The starting design is an antibody Fv modelled against a bacterial class II aldolase/adducin N-terminal domain-containing protein.

Target sequence: MRRPRRCRFTAPFYDTRSSAGAVVHLHSCHSVALSMMPDVDEDDFLPPLTPYAIMKLGKVKLLPFFLPGDPAMGEAVRGLAGKRAAVMLASHGPVVAGKDVEAACNAIEELEDTARLAMMTRGMNPRMLTPGQVRELVNGFDVEWDE

Starting design: VH: DVQLQESGPSLVKPSQTLSLTCSVTGDSVTRNAWSWIRKFPGNRLEYMGFVSRYGRTYYNPSLKSRISITRDTSKNQYYLDLNSVTTEDTATYYCANTKGEYWGQGTLVTVSA VL: DIVLTQSPATLSVTPGNSVSLSCRASQSVVIFLHWYQQKSHESPRLLIKYISQLQSGIPSRFSGSGSGTDFTLSINSVETEDFGMYFCQQSENSHKTFGGGTKLEIK

The predicted pose of the binder on its target:
Amino acid sequence: MRRPRRCRFTAPFYDTRSSAGAVVHLHSCHSVALSMMPDVDEDDFLPPLTPYAIMKLGKVKLLPFFLPGDPAMGEAVRGLAGKRAAVMLASHGPVVAGKDVEAACNAIEELEDTARLAMMTRGMNPRMLTPGQVRELVNGFDVEWDE
Amino acid sequence: DVQLQESGPSLVKPSQTLSLTCSVTGDSVTRNAWSWIRKFPGNRLEYMGFVSRYGRTYYNPSLKSRISITRDTSKNQYYLDLNSVTTEDTATYYCANTKGEYWGQGTLVTVSA
Amino acid sequence: DIVLTQSPATLSVTPGNSVSLSCRASQSVVIFLHWYQQKSHESPRLLIKYISQLQSGIPSRFSGSGSGTDFTLSINSVETEDFGMYFCQQSENSHKTFGGGTKLEIK
């Protein structure tokens, strides 16, 4: 089942992921705030604070800022969508695929909740999941995870 | 103003462990992702690995059995350990943030008997 | 491994002329292609990130272009301070790699 609004950043997920029944994009507040931080990690946008973010999202790649209407945004999303269920558009908001609307909405809510935790704990040196714990989650829940 | 400075031995014998320190000033070591990069005598650059701002490490697969990157938040430093070195590990070693904005001046490490 | 092949290996140019340096990736790096300059006895210096985004303090005579697998660094009206090594670098995944470099030297 496809969403009614197909645009340059949702169409790539539907076109490249046979499992994508829904794609959700939101201007999520804490996710956008995190993407503005100078120390954000491009390769792994979300810090490994909770197991649910790992399980529902896998790795989230940060894409740089694009001007509204820039066709390069759709091309960049297409290059990543086959490899990842979620991408973060800097200063814009996340785009998340799921097998259905409920799965996509749950995943994008988890993305925002994790970004909120990251903003709340910024500068506080929070204890995070260890690499071993992340690996166990990735293996145990069949998470898309490029090393 | 962020500054990086490599320190460690300039000469290491084969089979030993090469250990280098990067001292970070002007920023917290927990507020960036930090890399080790080396330049071989033929001007070839190799990305050795990095530690993310939240402590997760990535290692170049060609080095994975020999490399360790760690950090010490109390000293605001991060480290390279490269085990079982050979003469092919002779290079100038750089610390840098992963975004490439800040670089140390580099330190030449020679591996010879 | 994503292999970046830079050509030519050496490029001789008279100051005032323009040049283009090539970087070709063995598979798509999407937009995650960056350019560095390294002069003798200096550390690498980031010039351009994400194909074409000129870094603060870098002269506007530098520009980048390309997409996917084929990328170009252009220098309009080369100046004497531009001579040195130029490297492309990709960050599409955690296994980051550099190209072999192009040496820009005075003709």

Numbering runs sequentially along each chain, and residues labelled heavy-chain or light-chain belong to the binder. All structures and binding outcomes here come from computation, not experiment.

The Fv sits over an acidic target loop spanning D39 to D44. The heavy chain also reaches target P47, P48 and M128, while the light chain covers the hydrophobic L63, P64, A76 and L80 and pairs with K83 and R84.

## Round 1: heavy-chain N32R and R56E

N32 in CDR-H1 has no steady contact, while R56 in CDR-H2 forms a salt bridge with target D44 and rests against W145. With both replacements in place, predicted binding is stronger than for the starting design, and the variant becomes the current lead. E56 lies against target P131, R32 still lacks a steady partner, and light-chain K96 gains a salt bridge with target E42. Neither replacement can be credited alone.

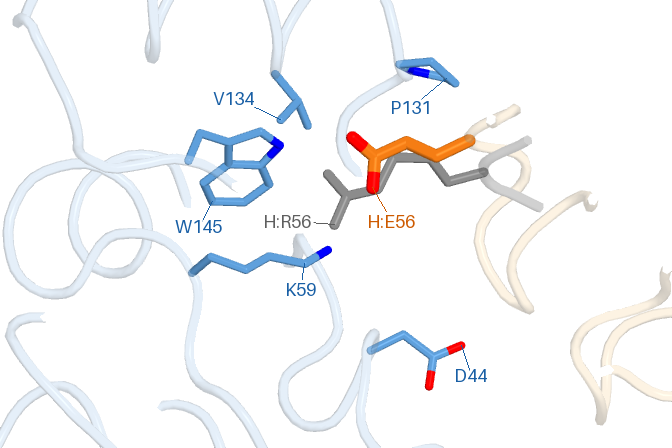
Heavy-chain R56E, with the old side chain gray, the new one orange, and target residues including D44, P131 and W145 blue. These views use one predicted model apiece and draw its polar contacts as dashes; the discussion ignores those that don't recur across predictions.

## Round 2: light-chain I31Y

I31 in CDR-L1 nestles against target L63, P64 and A76. Carrying I31Y, the binder is predicted to be severely impaired, and the lead stands. No reliable pose emerges, suggesting that the ring is too bulky for this patch.

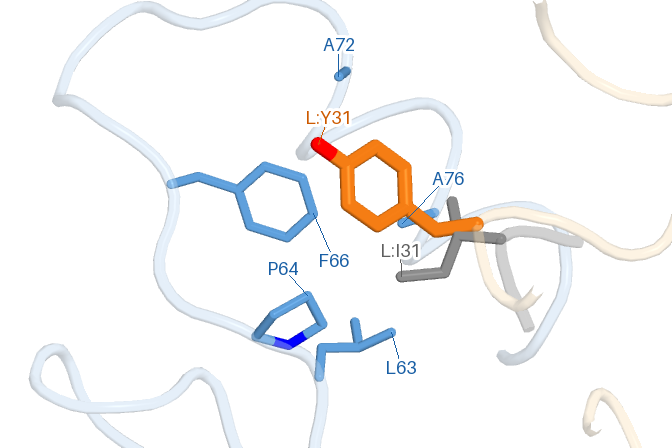
Light-chain I31Y with target L63, P64 and A76.

## Round 3: light-chain S94G

S94 in CDR-L3 only grazes target D146 and E147. The S94G variant performs on par with the current lead in the model and is not kept. Glycine still brushes D146, so the serine hydroxyl probably contributes little.

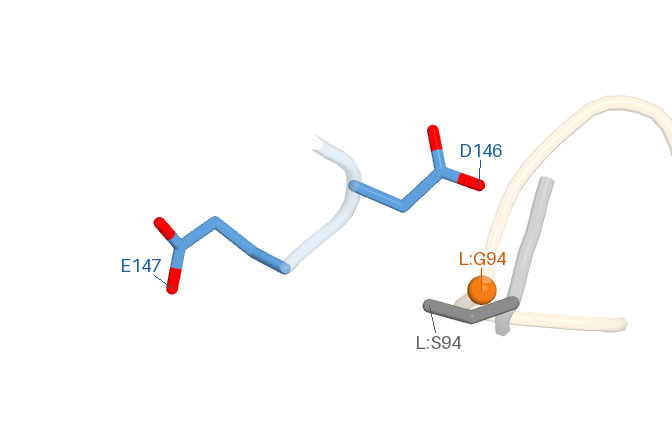
Light-chain S94G with target D146 and E147.

## Round 4: light-chain Q53Y

Q53 in CDR-L2 makes glancing contact with target P64 and F65. Predicted binding after Q53Y is about the same, and glutamine stays. Tyrosine hydrogen-bonds to the F65 backbone, but a salt bridge between heavy-chain R31 and target D39 disappears, possibly offsetting the gain.

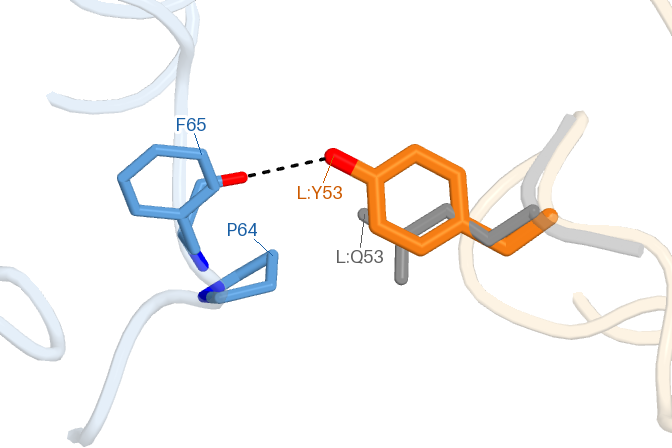
Light-chain Q53Y with target P64 and F65.

## Round 5: heavy-chain R31H and light-chain F32N

Heavy-chain R31 pairs with target D39 and lies near the like-charged R122. Light-chain F32 lies against target E42, K61, L63 and L80. With both replacements in place, computed binding is far weaker than for the current lead, which is retained. The model finds no dependable pose. Losing the charge, the aromatic packing or both could be responsible.

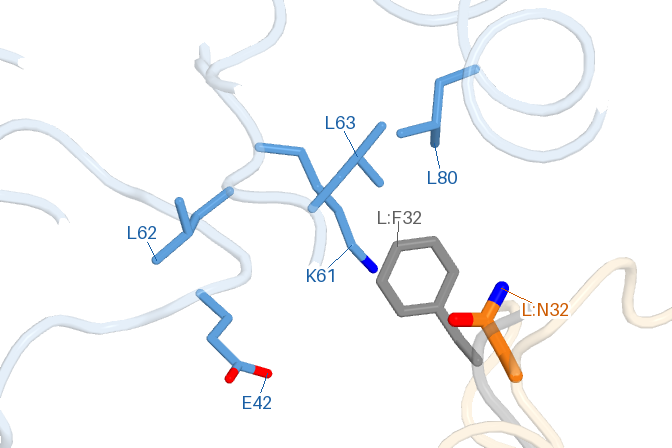
Light-chain F32N with target E42, K61, L63 and L80.

## Round 6: heavy-chain Y54W

Y54 in CDR-H2 covers target D44, L46, P47, P48 and M128. Carrying Y54W, the binder is essentially unchanged in predicted binding, so tyrosine remains. Tryptophan touches the same residues, suggesting that either ring suits this surface.

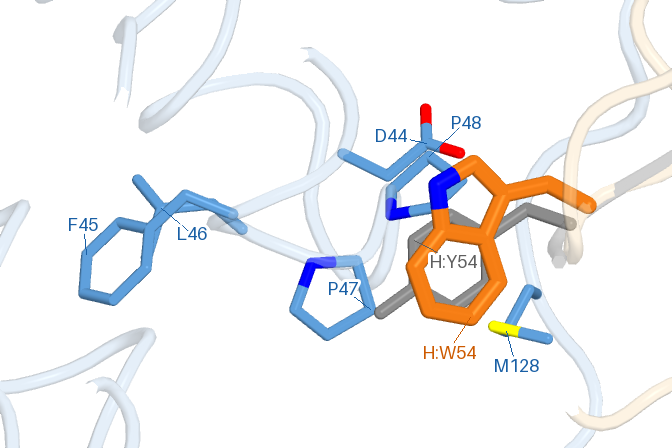
Heavy-chain Y54W with target D44, L46, P47, P48 and M128.

## Round 7: heavy-chain A33M

A33 in CDR-H1 sits at the edge of contact with target D41 and D44. The A33M variant is predicted to perform far worse than the current lead and is dropped. It has no convincing pose, perhaps because a long nonpolar side chain crowds the acidic loop.

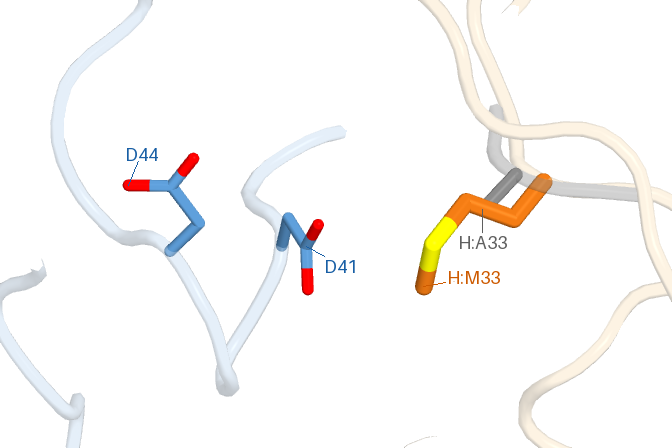
Heavy-chain A33M with target D41 and D44.

## Round 8: light-chain S94R

S94 still has only marginal contact with target D146 and E147. Modelled binding after S94R is stronger, making this the current lead. Arginine forms salt bridges with target D41 and D44, which probably explains the gain. The pose also shifts, and heavy-chain R32 takes over from R31 in pairing with target D39.

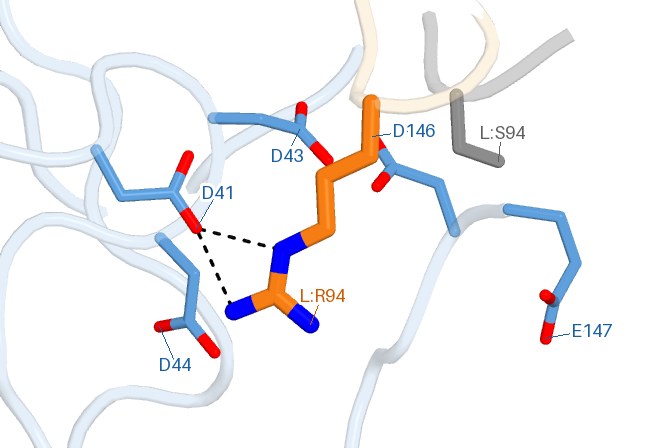
Light-chain S94R with target D41, D44, D146 and E147.

## Round 9: heavy-chain N97D

N97 in CDR-H3 rests against target D39 and hydrogen-bonds to it. With N97D in place, predicted binding is much weaker than for the current lead, so asparagine stays. Aspartate holds no steady contact, the pose moves, and heavy-chain R32 loses its salt bridge. Replacing a hydrogen-bond donor with a negative charge probably repels D39.

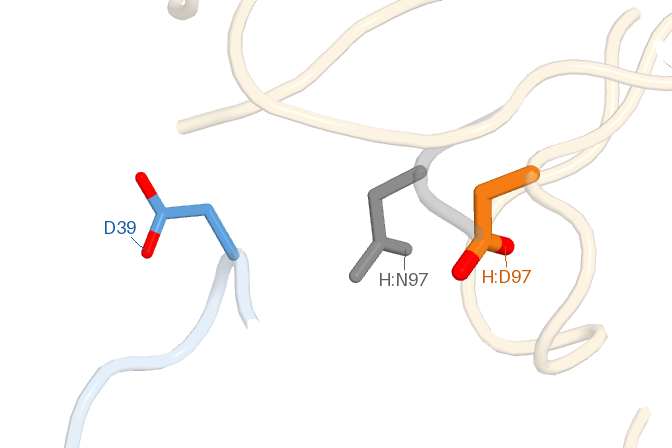
Heavy-chain N97D with target D39.

## Round 10: heavy-chain R32Q

R32 lies against target P38 and D39, forming a salt bridge with the latter. Carrying R32Q, the binder is greatly impaired in computed binding, and the replacement is discarded. No trustworthy pose is found. Neutral glutamine cannot make the salt bridge, a likely cause.

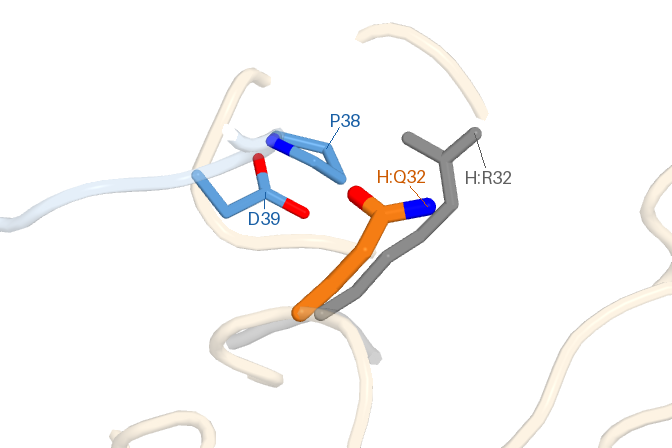
Heavy-chain R32Q, laid onto the earlier design's pose, with target P38 and D39.

## Round 11: heavy-chain R32H

The same arginine, on target P38 and D39, now becomes histidine. The R32H variant performs far worse than the current lead in the model, and arginine is retained. Histidine merely skims P38. Being shorter and mostly uncharged, it suggests, as glutamine does, that this pose needs both reach and positive charge here.

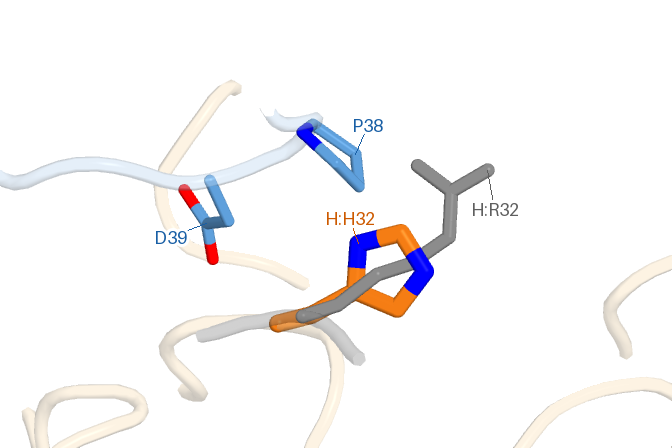
Heavy-chain R32H with target P38 and D39.

## Round 12: heavy-chain Y54I

In the current lead, Y54 contacts target P47, A118 and M128 and hydrogen-bonds to the A118 backbone. Predicted binding after Y54I is far weaker, and the lead holds. Isoleucine only grazes target P48, and several heavy-chain contacts with target D39 vanish. Hydrophobicity without a broad ring appears insufficient.

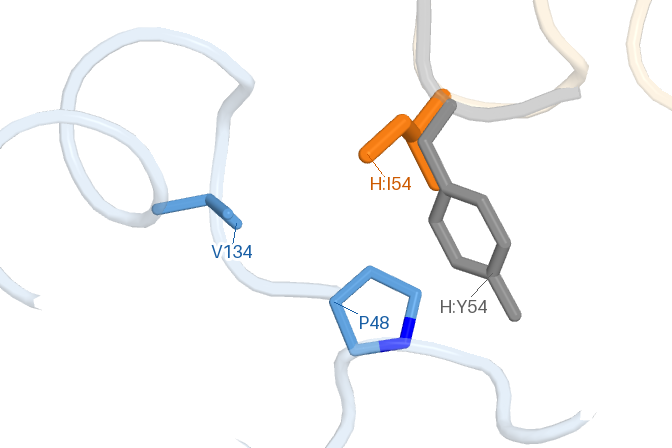
Heavy-chain Y54I, with the old binder laid onto the new pose, and target P48 and V134.

## Round 13: heavy-chain R53P

R53 in CDR-H2 touches target M37, P38 and V40 and hydrogen-bonds to the P38 backbone. With R53P in place, modelled binding is stronger, and the variant becomes the current lead. Proline settles against target R122 and makes a backbone-to-backbone hydrogen bond with G123. Heavy-chain T30, R31 and Y54 gain contacts with target G123, R122 and T121, respectively. A compact, rigid, uncharged residue may let the binder approach this stretch more closely.

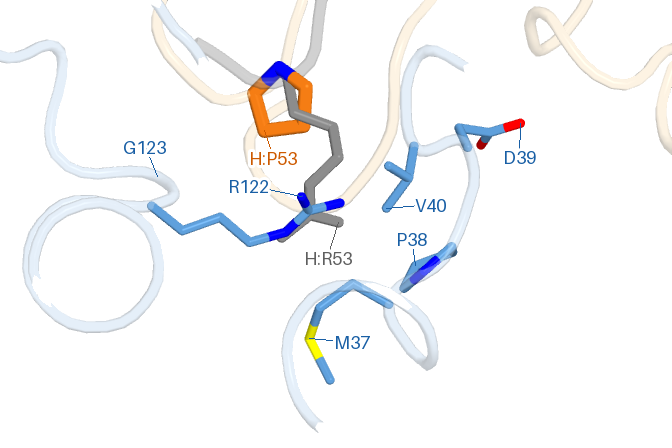
Heavy-chain R53P with target M37, P38, V40, R122 and G123.

## Round 14: heavy-chain R31G and light-chain I31R

Heavy-chain R31 makes a backbone hydrogen bond with target R122, while light-chain I31 occupies the target's L63, P64 and A76 patch. Carrying both replacements, the binder is impaired in predicted binding, and neither is kept. Glycine preserves the backbone bond, but the new arginine moves to target F66, and light-chain contacts with target E42, G79 and K83 are lost. This points toward the light-chain replacement, although it is not tested alone.

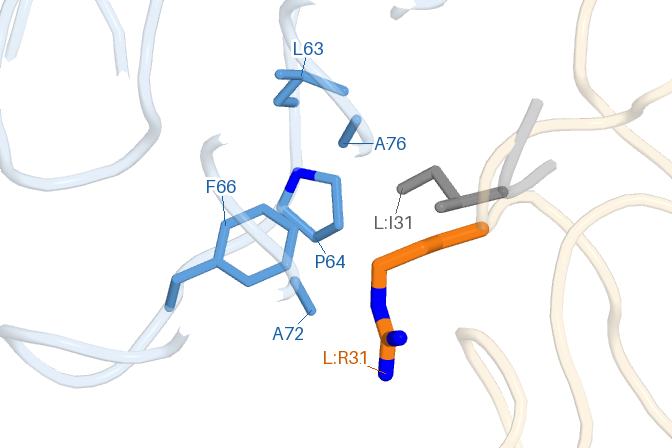
Light-chain I31R with target L63, P64, F66 and A76.

## Round 15: heavy-chain Y54S

Y54 now spans target P47, A118, T121, R122, P126 and M128 and keeps its bond to the A118 backbone. The Y54S variant is predicted to perform far worse than the current lead and is set aside. No reliable pose remains, presumably because serine is too small to cover this surface.

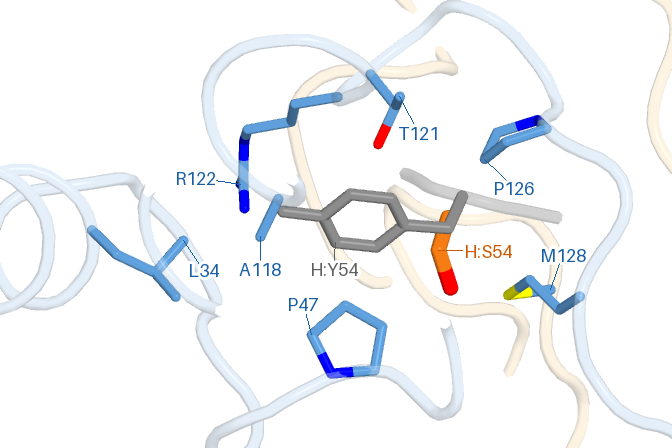
Heavy-chain Y54S, laid onto the earlier design's pose, with target P47, A118, T121, R122, P126 and M128.

## The resulting design

The best design comes from round 13 and carries heavy-chain N32R, R53P and R56E with light-chain S94R. It is predicted to bind far better than the starting design, with a confidently modelled interface.

Final design: VH: DVQLQESGPSLVKPSQTLSLTCSVTGDSVTRRAWSWIRKFPGNRLEYMGFVSPYGETYYNPSLKSRISITRDTSKNQYYLDLNSVTTEDTATYYCANTKGEYWGQGTLVTVSA VL: DIVLTQSPATLSVTPGNSVSLSCRASQSVVIFLHWYQQKSHESPRLLIKYISQLQSGIPSRFSGSGSGTDFTLSINSVETEDFGMYFCQQSENRHKTFGGGTKLEIK

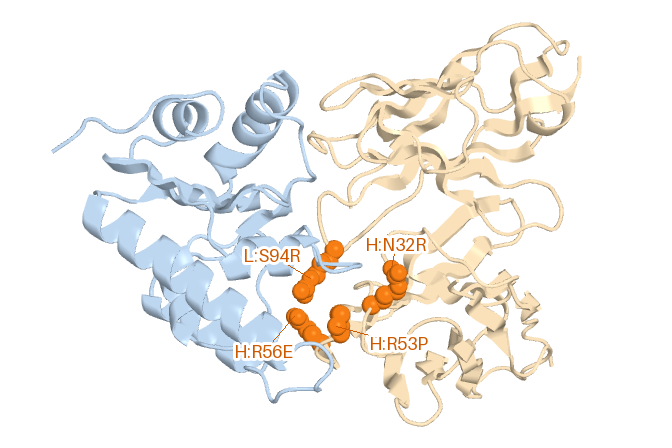
The whole final complex, with the target pale blue, the binder pale orange and side chains that differ from the start as orange spheres.

## What the predictions favor

At the target's acidic loop, the predictions favor long positive side chains: heavy-chain R32 for D39, and light-chain R94 for D41 and D44. Heavy-chain N97, T98 and K99 add hydrogen bonds to target D39, while light-chain Y50 and S91 serve target E42.

Around target A118 to M128, they favor proline at heavy-chain 53 and an aromatic ring at heavy-chain 54, where tryptophan matches tyrosine in the earlier pose. The target's L63 and P64 patch appears to suit compact, hydrophobic light-chain I31 beside aromatic F32, although F32 is never replaced alone. Light-chain E92 complements target K61 and K83.

The predictions argue against an acid at heavy-chain 97, shorter neutral residues at heavy-chain 32 in the shifted pose, small or aliphatic residues at heavy-chain 54, and added bulk at heavy-chain 33 or light-chain 31.